User: What is the starting design, and how does it sit on its target?

Target: MAIITLEIPRKKTGEEVVKKLLSKPGIEQVDIIGDKVKIRYDPFSILPFSIERWVRETKVFPFYFG

Starting antibody Fv: VH: DVKLVESGGGLVKPGGSLKLSCAASGFYVDGFSMSWVRQTPEKRLEWVAIIIAGDNEKYYSDSVKGRFTISRDNAKNTLYLQMSSLKSEDTAMYYCTRARLLRRDKYVLGYWGQGTSVTVSS VL: DIQMTQSPASLSASVGETVTITCRASGNINNYLAWYQQKQGKSPQLLVYNANTLEDGVPSRFSGSGSGTQYSLKINSLQPEDFGSYYCQHYNNFPWTFGGGTKLEIK

Computed backbone of the complex, before any changes:
Amino acid sequence: MAIITLEIPRKKTGEEVVKKLLSKPGIEQVDIIGDKVKIRYDPFSILPFSIERWVRETKVFPFYFG
Amino acid sequence: DVKLVESGGGLVKPGGSLKLSCAASGFYVDGFSMSWVRQTPEKRLEWVAIIIAGDNEKYYSDSVKGRFTISRDNAKNTLYLQMSSLKSEDTAMYYCTRARLLRRDKYVLGYWGQGTSVTVSS
Amino acid sequence: DIQMTQSPASLSASVGETVTITCRASGNINNYLAWYQQKQGKSPQLLVYNANTLEDGVPSRFSGSGSGTQYSLKINSLQPEDFGSYYCQHYNNFPWTFGGGTKLEIK
Repeated sequence: MAIITLEIPRKKTGEEVVKKLLSKPGIEQVDIIGDKVKIRYDPFSILPFSIERWVRETKVFPFYFG
Repeated sequence: DVKLVESGGGLVKPGGSLKLSCAASGFYVDGFSMSWVRQTPEKRLEWVAIIIAGDNEKYYSDSVKGRFTISRDNAKNTLYLQMSSLKSEDTAMYYCTRARLLRRDKYVLGYWGQGTSVTVSS
Repeated sequence: DIQMTQSPASLSASVGETVTITCRASGNINNYLAWYQQKQGKSPQLLVYNANTLEDGVPSRFSGSGSGTQYSLKINSLQPEDFGSYYCQHYNNFPWTFGGGTKLEIK
């Protein structure tokens, strides 16, 4: 397993974002720490670029200060 | 930084009531599942209650069901535990926690406050 | 409801020793088991989840194992900062329950 930490845009984020990310194959764990998301994933199943794209896509809600 | 600060503990007589607060910072409480856990004087840990993000479903341990109510005020970013009909066995340190969703309805308690002390004594 | 039986309740060990703490569930908890560490005067902290996955920042001398109804936490090469109390907890279904705890003391 590997870990990637990505910045998340200012929005009201929570378990909805976590659920969307956990639905993707290869994602083991997701935790939101302030303005960052920490993702544990299987590097043999998924590339970091795919994770970055998914994080970008899950931010369709209005941006809020966290 | 995720931060949880409990308050409202104190000394109360059996049959009394007390409302605990947990002020959260670094996240919005309505976006996350939040829980109370207590630690008895014998150092046993007991899960008390959880409120689930999104649908606000509430779950309680059998020992507090019907006497305690978990709730939150999103405007104040604060979690509450309303305690009624208090008994001596409710004496404990009460911790506020933010639950982390691992998989469908599976949570672990990743962030804990410092606790607030409740003593139920004659 | 699932009950967690944790043993031993108290354990004395020397620095450098290997210790094992066990939890038995009264029913299958499907590896939905966490271990928490509580140092003196502090709140509990998550150590292991899903039976065998270390929380980020936890030293590799800690390991979790088990399945079904029997689970263990092993601490290799015990360090002074490791003594305190340890609790298992299942999250398979509500209500969640904790084991009775293990107080690990330096000999």

Expert: The target is a heavy-metal-associated domain-containing protein from Desulfotruncus. The structures and binding effects here are computed rather than measured, so they may be mistaken. Numbering runs sequentially along each chain.

Heavy-chain G31, S33 and Y107 hydrogen-bond to E15 on a target helix, while heavy-chain L101 lies against E15, V18 and K19. On a target strand, D31 forms salt bridges with heavy-chain R98 and R100 and a hydrogen bond with Y111. Light-chain Y49 meets target Q29, and light-chain D56 pairs with target K38.

User: What do heavy-chain G26Q, R103F and Y107H do together?

Expert: They are expected to hurt badly. In CDR-H3, Y107 bonds to and rests against target E15, whereas R103 has no steady partner, and G26 in CDR-H1 only grazes target G34. The shorter histidine may miss E15, but the mutant has no reliable pose and the blame cannot be divided.

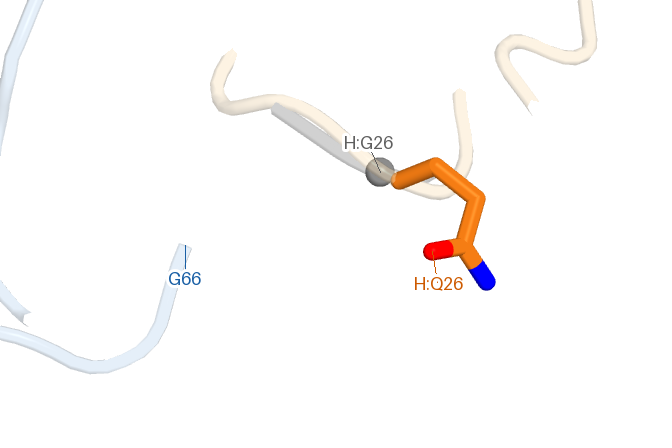
Heavy-chain G26Q, overlaid on the earlier pose near target G66, with the old side chain gray, the new one orange and the target blue. Dashes in these pictures mark polar contacts in a single prediction; the text goes by what most predictions agree on, which may be fewer bonds.

User: And heavy-chain R98N?

Expert: A large predicted loss. This CDR-H3 arginine pairs with target D31 and hydrogen-bonds to the backbone of target I32. Asparagine lacks both its charge and its reach, which may be why no dependable pose emerges.

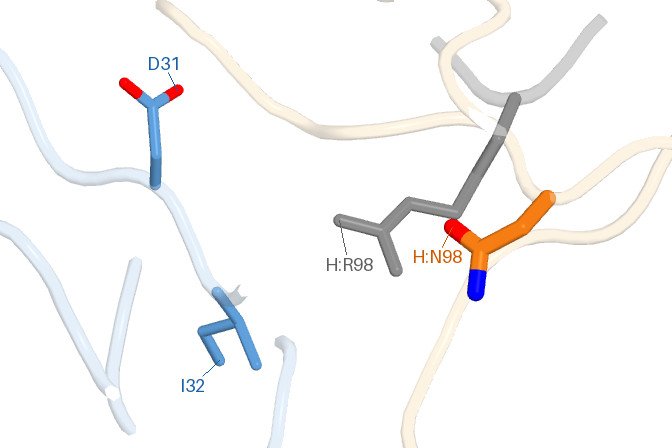
Heavy-chain R98N with target D31 and I32.

User: How about heavy-chain D30W?

Expert: It is predicted to diminish binding sharply. D30 in CDR-H1 has no steady target contact, and the mutant's placement is uncertain, so contacts offer no explanation. Tryptophan may simply be too bulky here.

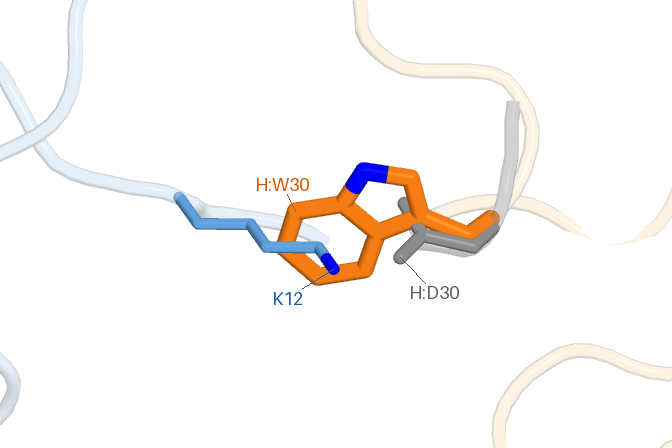
Heavy-chain D30W, overlaid on the earlier pose near target K12.

User: What does heavy-chain Y28D do?

Expert: Predicted binding stays about level. The CDR-H1 tyrosine rests on target K12 and F65, while aspartate only brushes K11, suggesting that the ring's packing is dispensable. The start remains the running best.

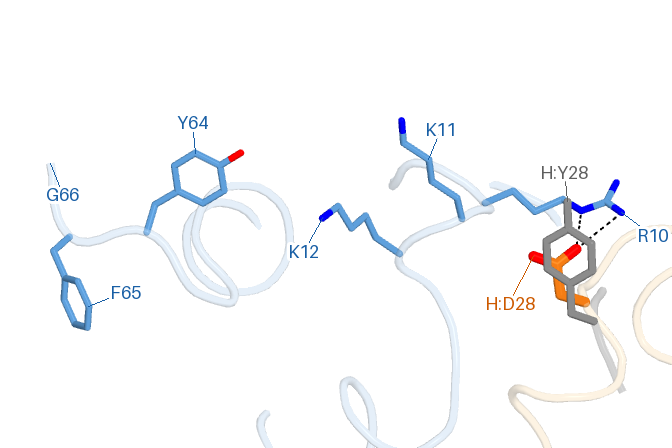
Heavy-chain Y28D with target R10, K11, K12 and F65.

User: And heavy-chain Y28K with light-chain D56N?

Expert: The pair is expected to hurt greatly, and it yields no trustworthy pose. Lysine puts positive charge near target K12, and asparagine removes the charge behind CDR-L2's salt bridge to target K38. Either could be responsible.

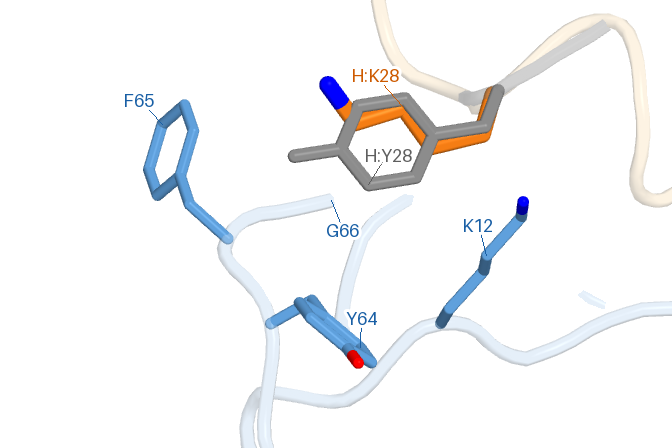
Heavy-chain Y28K, overlaid on the earlier pose near target K12 and F65.

User: What happens with heavy-chain G31D?

Expert: This is a predicted loss. The CDR-H1 glycine makes a backbone-to-backbone hydrogen bond with target E15. A side chain could crowd that approach, and an acidic one could repel the glutamate, though the mutant's pose is too uncertain to tell.

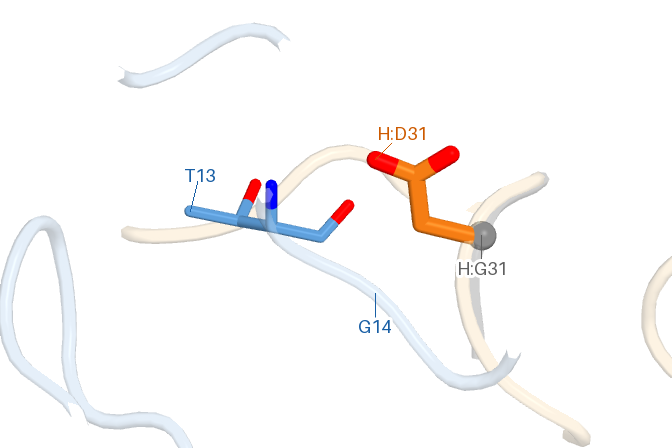
Heavy-chain G31D with target T13 and G14.

User: What about heavy-chain S33T with light-chain T53Y?

Expert: Together they are predicted to boost binding, and the mutant becomes the running best. In CDR-H1, threonine keeps the side-chain hydrogen bond to target E15, though the backbone one drops out. In CDR-L2, tyrosine packs against target E28, where threonine only skimmed R40. Light-chain Y49 also gains a bond to target R40, and D56 packs against target K38. Broader light-chain contact may help, but neither change is tested alone.

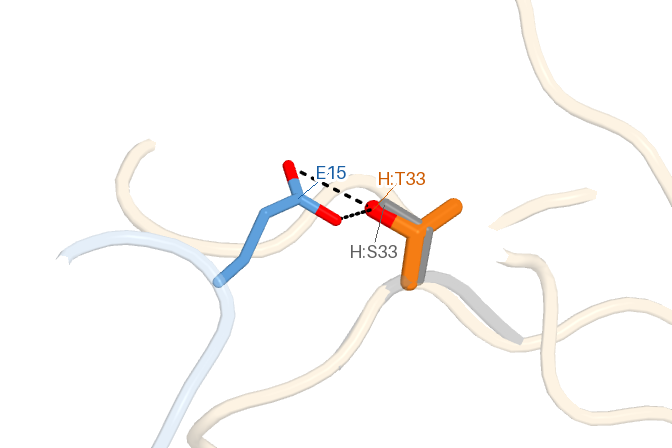
Heavy-chain S33T with target E15.

User: From there, what does heavy-chain R103K do?

Expert: It is expected to hurt. The arginine lightly touches target L22 and E28, while the shorter lysine finds no steady partner. Contacts gained elsewhere, including heavy-chain T33's backbone bond to target E15, apparently fail to compensate.

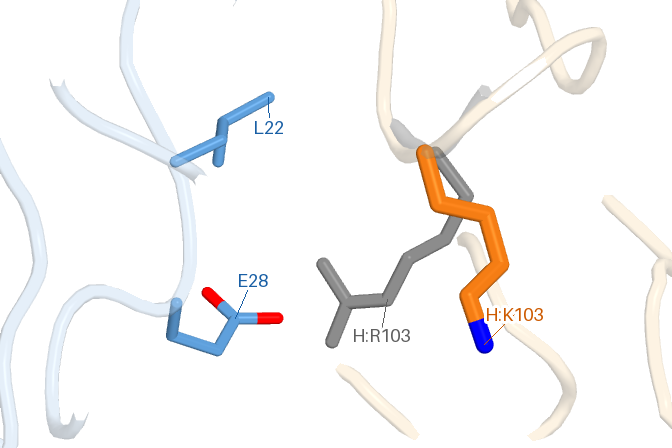
Heavy-chain R103K with target L22 and E28.

User: And heavy-chain F32Y?

Expert: The change is predicted to diminish binding. This CDR-H1 phenylalanine lies against target G14 and I32, and tyrosine keeps only G14. Its hydroxyl probably suits the nonpolar isoleucine poorly. Light-chain D56 also stops packing against target I3 and K38.

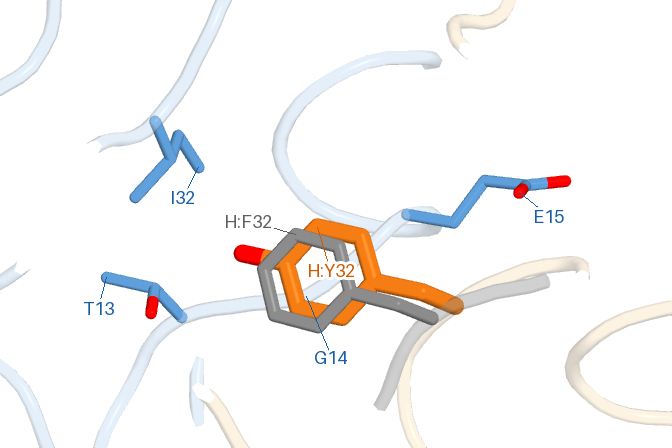
Heavy-chain F32Y with target T13, G14, E15 and I32.

User: How does light-chain Y49Q fare?

Expert: It brings a predicted gain and is carried forward. The framework tyrosine packs against target Q29 and bonds to R40, whereas glutamine hydrogen-bonds to Q29, a natural pairing of amides. Heavy-chain T33 regains its backbone bond to target E15. These bonds may outweigh the packing lost by heavy-chain L101 on target L22 and by light-chain D56 on target I3 and K38.

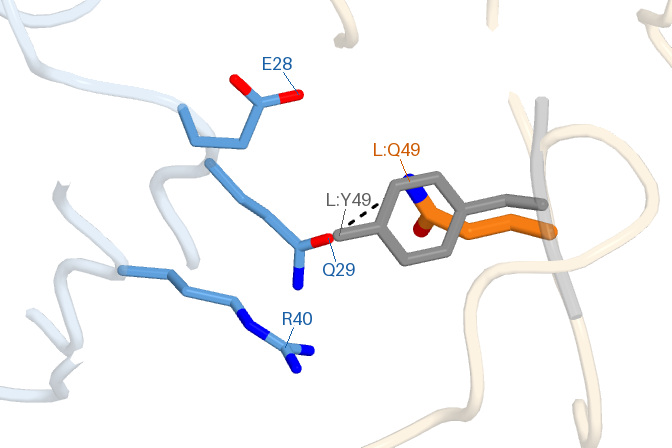
Light-chain Y49Q with target E28, Q29 and R40.

User: What about heavy-chain F27I, Y28V and Y107R?

Expert: A heavy loss is predicted, with no settled pose. In the running best, F27 grazes target R10, Y28 rests on target R10 and K11, and Y107 holds target E15. Arginine could in principle pair with E15, but it may fit poorly in the ring's place. With three rings gone at once, the cause stays open.

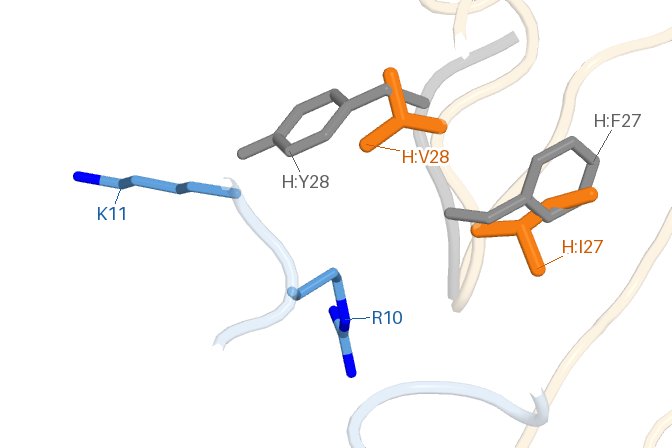
Heavy-chain Y28V and F27I, overlaid on the earlier pose near target R10 and K11.

User: And heavy-chain L101D with light-chain Y53E?

Expert: These are expected to hurt severely, and the mutant cannot be placed with confidence. The CDR-H3 leucine covers target E15, V18 and K19, and the tyrosine now lies against target R40. Aspartate beside a valine and a glutamate looks unfavorable, although the light-chain change could also contribute.

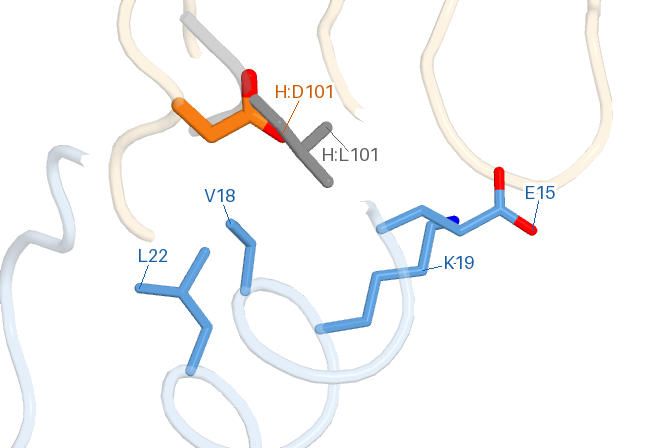
Heavy-chain L101D with target E15, V18, K19 and L22.

User: What does heavy-chain G26Y do?

Expert: It is predicted to boost binding and joins the running best. Glycine skims target R10 and G34, and tyrosine only skims G34. However, heavy-chain D1 gains a backbone-to-backbone hydrogen bond with target G34, so the benefit may be indirect, through positioning of the chain's N-terminus.

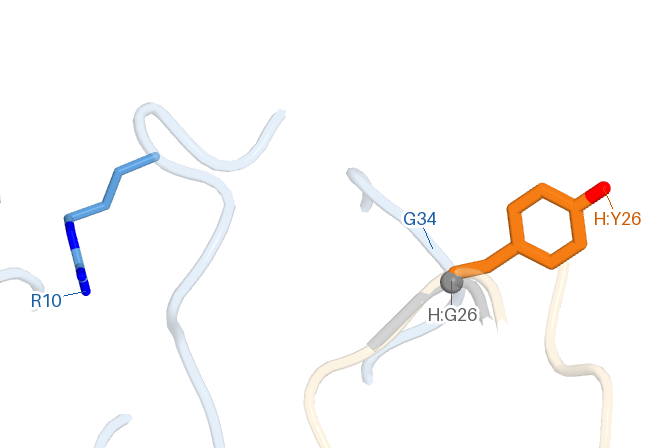
Heavy-chain G26Y with target R10 and G34.

User: What about heavy-chain R103K on this background?

Expert: Here it is a large predicted loss. The arginine now hydrogen-bonds to the backbone of target I27, while lysine holds nothing steadily. Heavy-chain D1's bond to target G34 disappears too, and both losses plausibly matter.

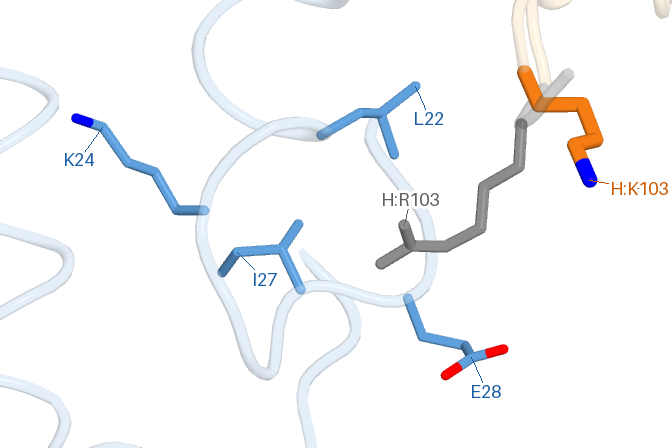
Heavy-chain R103K with target L22, K24, I27 and E28.

User: And heavy-chain Y26D, Y28D and R103K together?

Expert: They are predicted to diminish binding greatly. D26 gains a salt bridge to target R10, but D28 only brushes target R10 and K11, where tyrosine packed against K11 and K12. K103 merely grazes target L22, and the bonds to target I27 and G34 are gone. R103K alone is already costly here, so the aspartates' share is unclear.

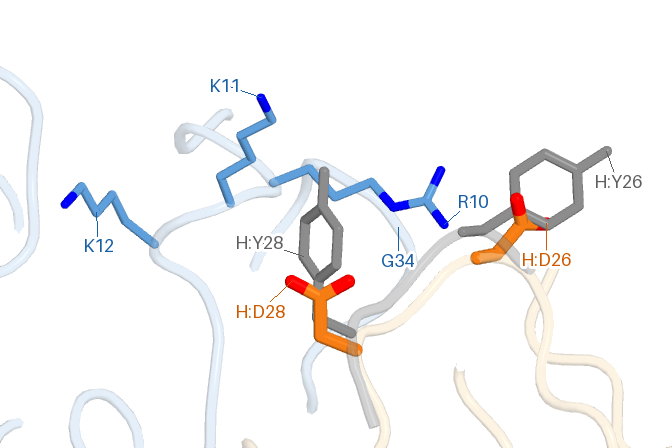
Heavy-chain Y28D and Y26D with target R10, K11, K12 and G34.

User: What about heavy-chain D30S, R103K and G110A?

Expert: This combination is expected to help, and it becomes the running best. Lysine now keeps the bond to the target I27 backbone, packs against E28 and forms a salt bridge with it. S30 just touches target Y64, where aspartate had no steady contact, and position 110 in CDR-H3 has no steady partner before or after. Since R103K alone is a predicted loss, its companions may reshape the loops to suit lysine, but their roles cannot be separated.

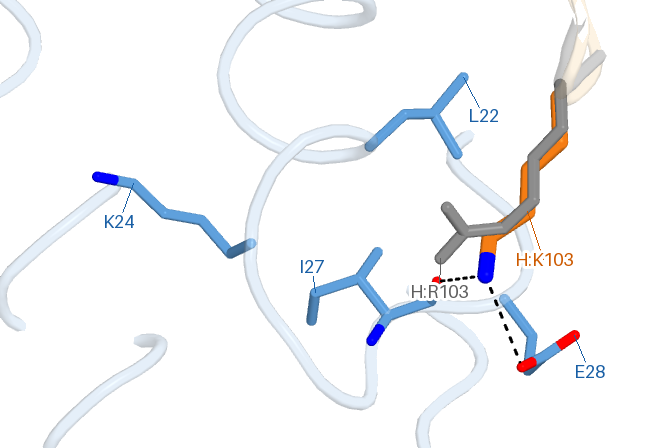
Heavy-chain R103K with target L22, K24, I27 and E28.

User: Which design is best overall?

Expert: That last mutant, with a confidently modelled interface and a large predicted gain over the start. It carries heavy-chain G26Y, D30S, S33T, R103K and G110A, plus light-chain Y49Q and T53Y.

Final design: VH: DVKLVESGGGLVKPGGSLKLSCAASYFYVSGFTMSWVRQTPEKRLEWVAIIIAGDNEKYYSDSVKGRFTISRDNAKNTLYLQMSSLKSEDTAMYYCTRARLLKRDKYVLAYWGQGTSVTVSS VL: DIQMTQSPASLSASVGETVTITCRASGNINNYLAWYQQKQGKSPQLLVQNANYLEDGVPSRFSGSGSGTQYSLKINSLQPEDFGSYYCQHYNNFPWTFGGGTKLEIK

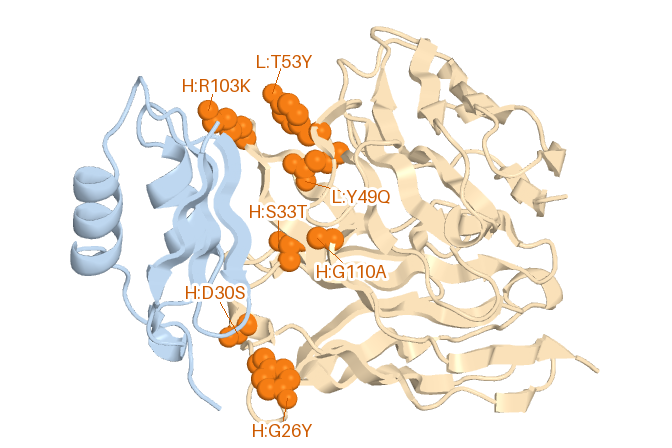
The final complex, with the target pale blue, the binder pale orange and side chains that differ from the start as orange spheres.

User: So what does this target want from a binder?

Expert: The predictions favor holding target E15 with heavy-chain G31's backbone and the hydroxyls of T33 and Y107, while nonpolar L101 covers the helix. Target D31 suits the long, positive heavy-chain R98 and R100, supported by Y111, and target I32 suits heavy-chain F32. On the light chain, the predictions favor an amide at 49 facing target Q29, and they retain acidic D56 beside target K38 and R40. Tyrosine is favored at heavy-chain 26. Heavy-chain 103 does best when a basic side chain reaches target I27 and E28, which lysine manages only alongside D30S and G110A.

On the heavy chain, the predictions argue against shortening and neutralizing R98, adding a hydroxyl to F32, or placing tryptophan at 30 or aspartate at 31. Replacing L101 or Y107 also looks risky, though that evidence comes only from combined changes.